# Single substitutions in a nanobody designed against a phosphotransferase IIA component

The target was the lichenan-specific phosphotransferase enzyme IIA component from the Terrabacteria group.

Target sequence: MAEEESMELISFGIVASAGQARSLAMEAIAQAREGDIEGARKTLEESREVGLQAHDEQTKLLSREASGDHVPVDVLLVHAQDHLMTSMLCQDLAEEIIALHERIAAK

Starting nanobody, numbered sequentially rather than by an antibody scheme: QVQLVESGGGLVQPGGSLRLSCAASGFDFEYYWINWVRQPPGKGLEWVSGIFVELNYKTYADSVEGRFTIIRDNDKKMVYLQMTSLKTEDTAVYYCAREKPGSKFGSGKELDVEGQGTQVTVSS

Co-folded model of the target and the binder:
Amino acid sequence: MAEEESMELISFGIVASAGQARSLAMEAIAQAREGDIEGARKTLEESREVGLQAHDEQTKLLSREASGDHVPVDVLLVHAQDHLMTSMLCQDLAEEIIALHERIAAK
Amino acid sequence: QVQLVESGGGLVQPGGSLRLSCAASGFDFEYYWINWVRQPPGKGLEWVSGIFVELNYKTYADSVEGRFTIIRDNDKKMVYLQMTSLKTEDTAVYYCAREKPGSKFGSGKELDVEGQGTQVTVSS
């Protein structure tokens, strides 16, 4: 029973959480590049914690659609989904980049 | 470190104009609600305006709508409050503040970082 205003707030929340998660993932990469591997991993953990809020909202929307309860789609929701997907990819790549910097520092 | 630094306060006459500045550093301010709140003499905090920076989505308290304009400058990482038609009741310390990470409300209720404030005095 989501209302139009409820969908708008969901979309704002996804953009905020996903964007913040992406920013933290990029910060983690910067820490690793400067040799702070432990700090980088801690910052990436914070990124994942913030990103869980957006991921959980997406999961609810997908479950609702799959059960036959159509989710209304607008440009704001599409924008939010783009941020969510790119932030998740950024987190995955940040994990790999941190591991690479760790291997380089060990030489 | 996360910082917000306000400036631009001063003494103005009723009907005058003033522009407050908020410099953001230490975080990616585009993905946050940035708010102006104020504290009039002897009173509590009152929310004035908010902006979700990435979408340029702006909200205003009824008492200032039509007189105040919140403005972003992404290149300089600045948020401004352009105040016009100032009244004596606008006299307050004005604070720039960020909403907590993950906040989806631009209502000034979940602030986690704020600046030191800048005094605005409207007096004839």
């Amino acid at each position: 029973m989501a209302e139009e205003e409820s969908m708008e707030l969901i979309s704002f929340g996804i953009v905020a959480s996903a964007g913040q998660a992406r920013s933290l993932a990029m910060e983690a990469i910067a820490q690793a590049r400067e040799g702070d591997i432990e700090g980088a991993r801690k910052t990436l953990e914070e990124s994942r914690e913030v990103g869980l809020q957006a991921h959980d909202e997406q999961t609810k929307l997908l479950s609702r659609e799959a059960s036959g309860d159509h989710v209304p789609v607008d440009v704001l929701l599409v924008h939010a989904q783009d941020h969510l997907m790119t932030s998740m990819l950024c987190q995955d790549l940040a994990e790999e980049i941190i591991a690479l910097h760790e291997r380089i520092a060990a030489k | 470190q996360v910082q917000l630094v306000e400036s631009g306060g001063g003494l103005v006459q009723p009907g005058g104009s003033l522009r407050l500045s908020c410099a953001a550093s230490g975080f990616d301010f585009e993905y946050y609600w940035i708010n102006w709140v104020r504290q009039p003499p002897g009173k509590g905090l009152e929310w004035v305006s908010g902006i979700f920076v990435e979408l340029n989505y702006k909200t205003y308290a009824d008492s200032v709508e039509g007189r105040f304009t919140i403005i972003r400058d992404n290149d300089k990482k600045m948020v401004y409050l352009q105040m016009t038609s100032l009244k004596t009741e606008d006299t307050a310390v004005y604070y720039c503040a960020r909403e907590k990470p993950g906040s989806k409300f631009g209502s000034g209720k979940e602030l986690d970082v704020e600046g030191q404030g800048t005094q605005v005095t409207v007096s004839s």

All structures and outcomes below were predicted computationally, and none was tested experimentally.

## 1. P101N

Adopting P101N was predicted to leave the target more weakly held than in the starting design, which served as the parent. Binder P101 had only grazed target Q20, yet the candidate could not be placed reliably on the target. Proline restricts the backbone, so its value may have lain in shaping the loop. The parent was retained.

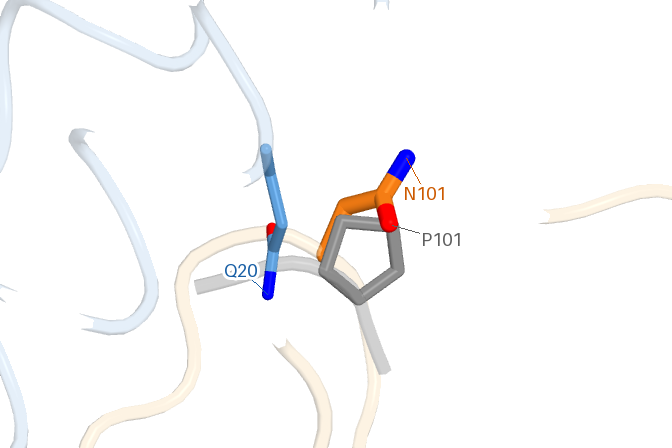
P101N beside target Q20, with the old side chain in gray, the new one in orange and the target in blue. Each close-up shows one of several predicted models, with close polar atoms joined by dashes; the text goes by what most predictions agree on, which may be fewer bonds.

## 2. Y31N

The Y31N form gripped the target less tightly than the parent in the prediction and was discarded. Binder Y31 had rested against target G19 and H83, with a backbone hydrogen bond to Q20. No dependable pose emerged with asparagine, which was probably too small to cover the helix surface that glycine leaves exposed.

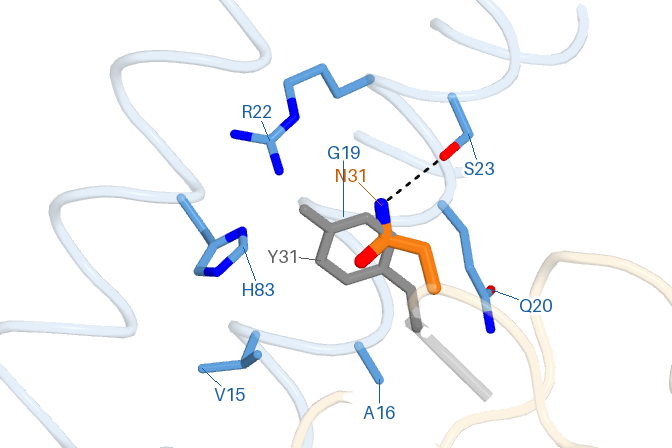
Y31N with nearby target residues, including G19, Q20 and H83.

## 3. F52I

The computed effect of F52I was to reduce binding, so the parent stood. Binder F52 had packed against target V15 and A16, whereas the placement of the candidate was uncertain. Isoleucine is also hydrophobic, suggesting that this patch of small side chains called for the reach or flat face of the ring.

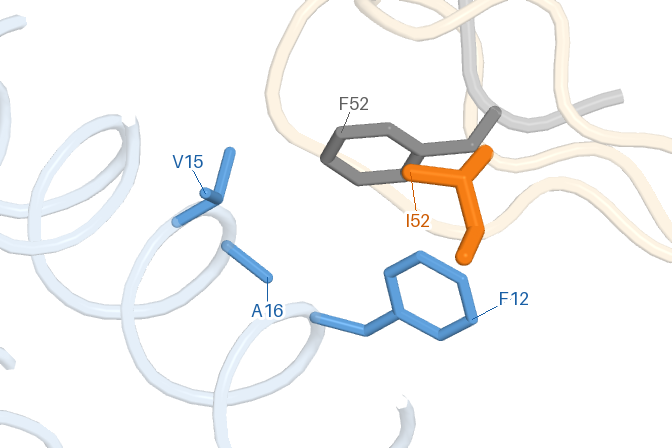
F52I with target F12, V15 and A16.

## 4. D28G

When the binder took on D28G, the result was an improvement in predicted binding, and this candidate became the parent. Binder D28 had packed against target S23 and hydrogen-bonded to it; G28 bonded to that serine through its backbone.

New packing appeared between binder Y32 and target S23, binder F52 and target F12, and binder P101 and target L24. Removing the charged side chain may have let the loops settle more closely against the target helix.

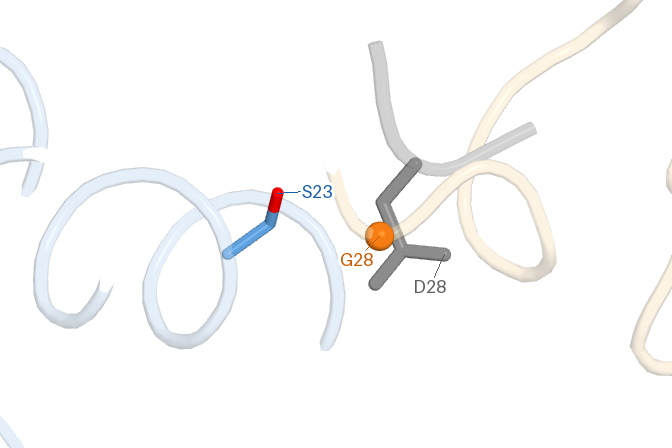
D28G next to target S23.

## 5. L55N

With L55N adopted, the target was expected to be held more weakly than by the D28G parent, which was kept. Binder L55 had lain against a hydrophobic cluster of target F12, V15 and L76, of which N55 reached only F12. Binder E54 gained packing on target V15, but binder Y32 lost its packing on target S23. A polar amide was probably a poor partner for this nonpolar cluster.

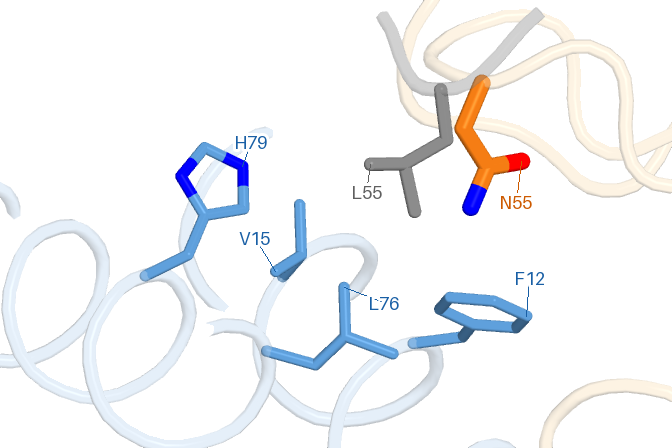
L55N among target F12, V15, L76 and H79.

## 6. S103G

The S103G form was modelled as gripping far less tightly and was set aside. The backbone hydrogen bond from binder S103 to target Q20 disappeared, and G103 made no lasting contact. The packing that binder Y32, F52 and P101 had gained with D28G was also lost. Glycine may have made the loop too flexible to present its backbone as serine had.

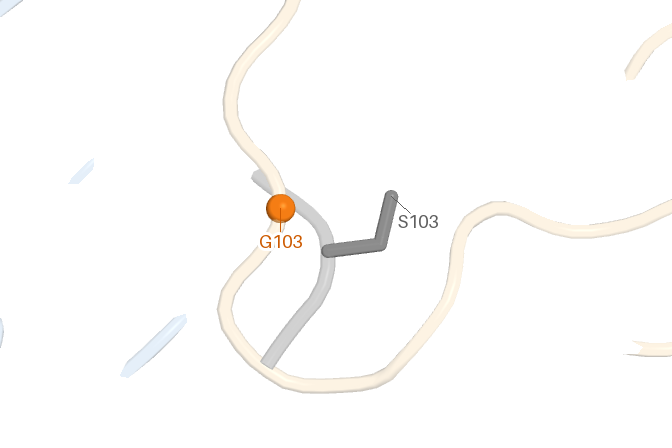
S103G, with no target residue near enough to be drawn.

## 7. P101W

What P101W did to predicted binding was to reduce it sharply, leaving the parent in place. Binder P101 had packed against target L24, but the tryptophan candidate had no well-defined bound position. Loss of the proline's backbone constraint was again a plausible cause, perhaps compounded by the bulk of the indole.

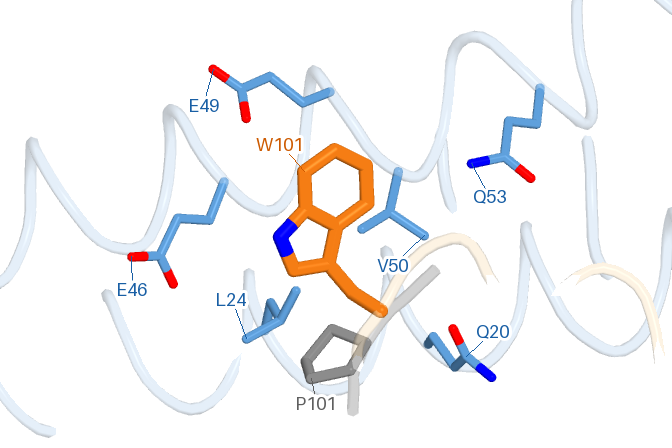
P101W with surrounding target residues, including Q20, L24, V50 and Q53.

## 8. G102L

Introducing G102L resulted in a large loss of computed binding, and it was not kept. The backbone of binder G102 had hydrogen-bonded to target Q20; with leucine, no trustworthy arrangement of the complex was found. The loop may have needed glycine's small size or unusual backbone angles to approach the target here.

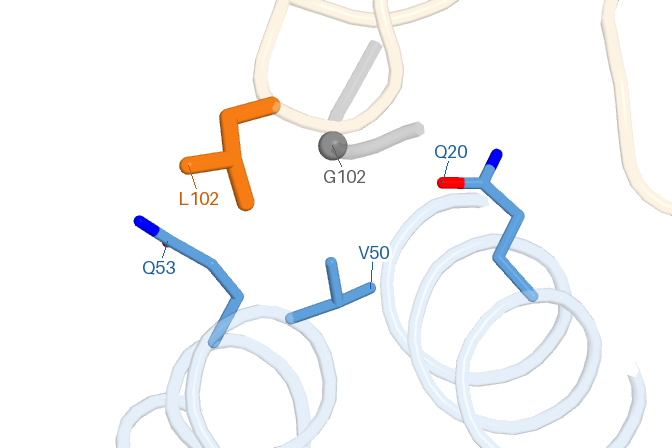
G102L with target Q20, V50 and Q53.

## 9. S103H

Adopting S103H was predicted to weaken the hold on the target greatly, so the parent remained. Binder H103 preserved the backbone hydrogen bond that serine had made to target Q20, although binder Y32 no longer packed on target S23. This small change in contacts did not account for the size of the loss.

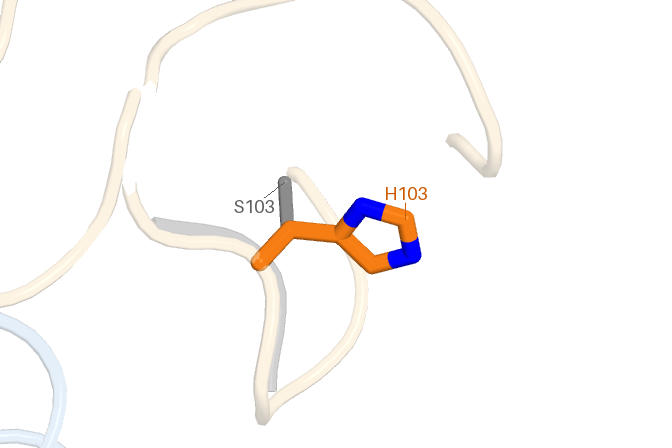
S103H, with no target residue within drawing distance.

## 10. L55I

The L55I form had a far weaker predicted grip than the parent and was dropped. Binder L55 had fitted against target F12, V15 and L76, but the candidate bearing its isomer could not be positioned with confidence. Isoleucine branches closer to the backbone. Taken with L55N, this suggested that the site depended on leucine's shape as well as its hydrophobicity.

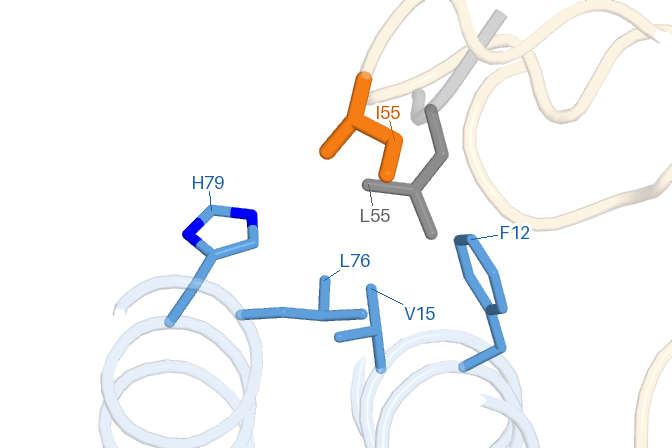
L55I with target F12, V15, L76 and H79.

## 11. P101L

Relative to the parent, P101L reduced modelled binding substantially and was rejected. Binder L101 packed against target Q20 and V50 instead of L24. Binder G28 and Y32 lost their contacts with target S23, and binder F52 lost its packing on target F12. Polar, aromatic and aliphatic replacements had all fared worse, consistent with proline setting a loop shape on which other contacts relied.

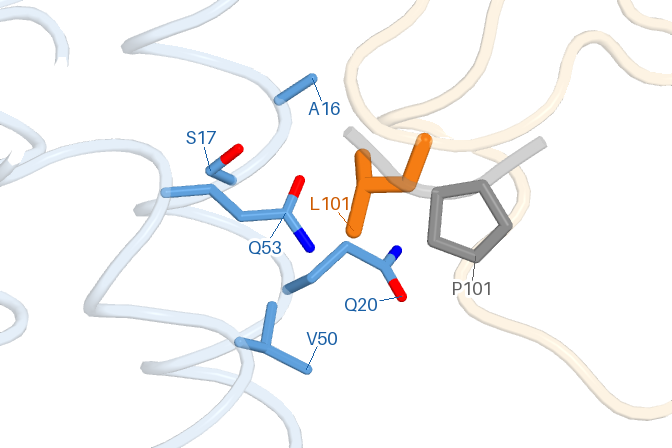
P101L, with the old binder laid onto the new pose, near target residues including Q20, V50 and Q53.

## 12. Y31E

Giving the binder Y31E brought a loss of predicted binding, and the parent was retained. Binder E31 kept the packing on target G19 and Q20 and the backbone hydrogen bond to Q20, and added a salt bridge with target R22. However, it no longer reached target H83, and binder E54 stopped packing on target H79. The new charge pair apparently did not repay the loss of the ring near these histidines.

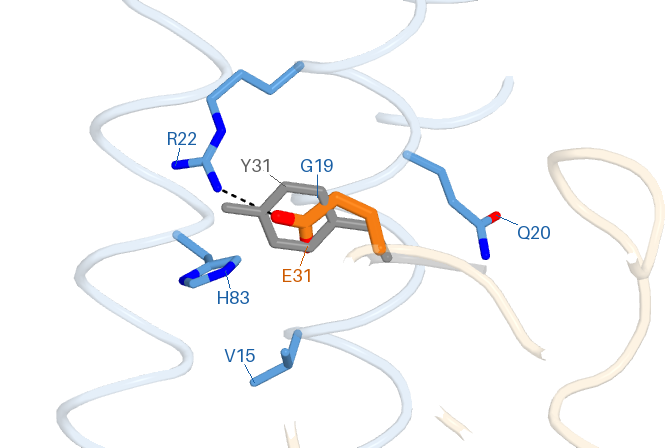
Y31E with target residues including G19, Q20, R22 and H83.

## 13. Y31D

With Y31D in place, the target was expected to be held far more weakly, and the substitution was not adopted. Binder D31 retained tyrosine's contacts with target G19 and Q20, packed on S23 and formed a salt bridge with R22, but did not reach H83. Packing was also lost between binder Y32 and target S23 and between binder L55 and target L76. As with asparagine and glutamate, the missing aromatic surface was a likely cause.

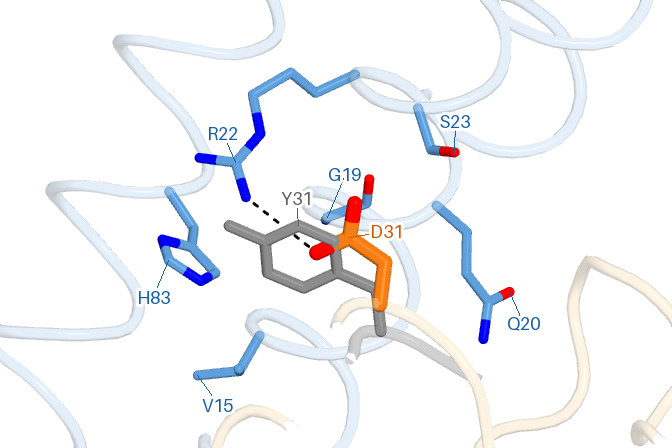
Y31D with target residues including G19, R22, S23 and H83.

## 14. K104Q

The K104Q form gripped the target more tightly in the prediction and became the parent, carrying D28G with it. Binder K104 had packed on target G13 and Q53 and formed a salt bridge with target E57. Q104 instead packed on target G13 and A16 and hydrogen-bonded to S17 and the backbone of G13. Binder G102 also gained a backbone hydrogen bond to target Q53.

The shorter, neutral amide can both donate and accept hydrogen bonds, and it probably suited this stretch of small helical residues better than a long, mobile lysine.

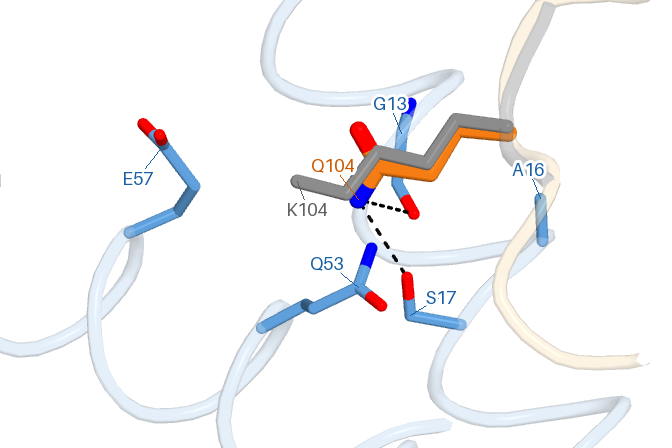
K104Q with target G13, A16, S17, Q53 and E57.

## 15. R98S

The effect of R98S on computed binding was a steep reduction from the D28G+K104Q parent, which was kept. Binder R98 had only brushed target E27, and S98 made no persistent contact, yet the pose shifted. Binder F27 gained packing on target E27, as did binder F105 on target A16. Meanwhile, binder G28 and Y32 lost their contacts with target S23, and binder Y31 its packing on target Q20. Arginine may have acted indirectly, supporting the loops or orienting the binder through its charge.

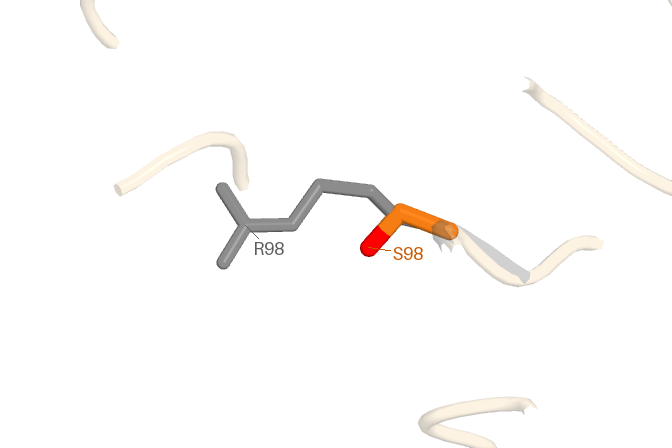
R98S, with the old binder laid onto the new pose and no target residue close enough to be drawn.

## 16. G28H

When the binder took on G28H, the predicted result was a severe loss of binding, so glycine stayed. Binder G28 had hydrogen-bonded through its backbone to target S23, whereas the histidine candidate yielded no reliable pose. Both aspartate and histidine compared poorly with glycine, suggesting that a side chain here hindered close approach to the helix.

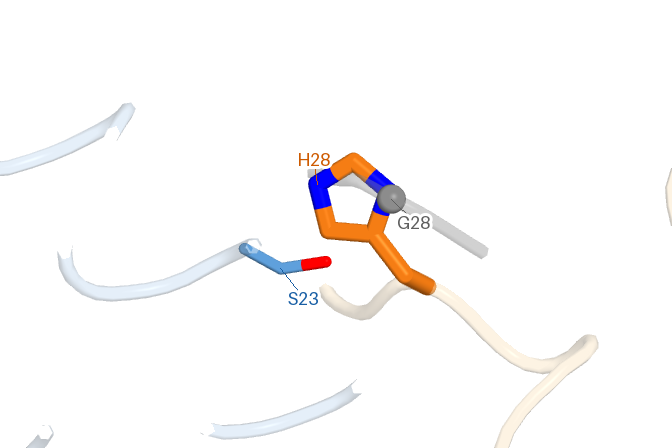
G28H next to target S23.

## 17. W33F

Adopting W33F was predicted to leave the target much more weakly held, and the parent was unchanged. Binder W33 had packed against target F12, but F33 maintained no target contact. Also lost were the packing of binder Y32 on target S23 and the hydrogen bonds from binder S103 to target Q20 and binder Q104 to target G13. The larger indole may have both reached the target and braced the neighbouring loop.

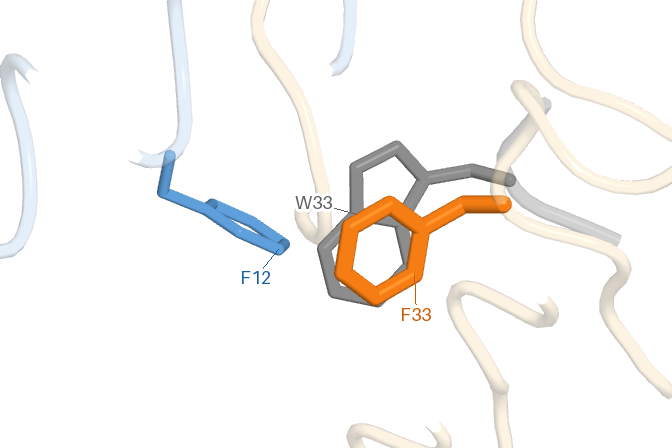
W33F beside target F12.

## Final design and interface preferences

The best design was D28G+K104Q, whose predicted binding was far better than that of the starting nanobody and whose interface was modelled with confidence.

Final sequence: QVQLVESGGGLVQPGGSLRLSCAASGFGFEYYWINWVRQPPGKGLEWVSGIFVELNYKTYADSVEGRFTIIRDNDKKMVYLQMTSLKTEDTAVYYCAREKPGSQFGSGKELDVEGQGTQVTVSS

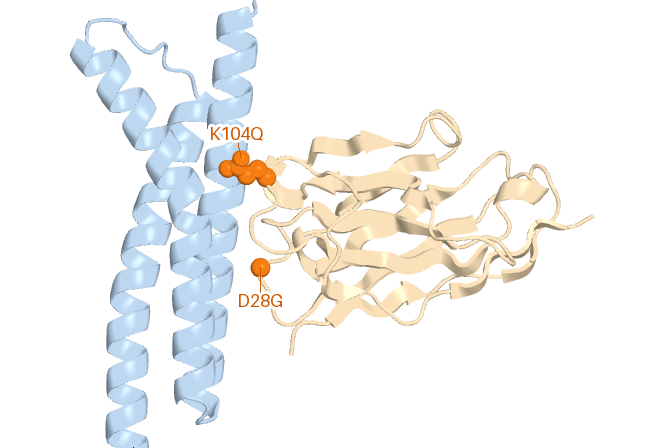
The final complex, with the target in pale blue, the binder in pale orange and the D28G and K104Q substitutions as orange spheres.

The predictions favored a closely fitted hydrophobic surface around target F12, built from binder W33, F52, L55, Y57 and F105 and extending to target L9, V15, A16 and L76. Even conservative replacements of the tryptophan at 33, phenylalanine at 52 or leucine at 55 were disfavored. At binder position 31, a tyrosine spanning target G19 and H83 was preferred to smaller polar or acidic residues. Binder E54, which was never varied, hydrogen-bonded to target H79 and H83.

Around target Q20 and S23, the predictions favored close backbone hydrogen bonding, with glycine at binder positions 28 and 102, proline at 101 and serine at 103, accompanied by packing from binder Y32. They also favored glutamine at binder position 104, facing target G13, A16 and S17, and retention of binder R98 despite its marginal contact. They weighed against adding bulk at the close-fitting loop positions, loosening the loop at 101 or 103, and trading aromatic packing for a salt bridge to target R22.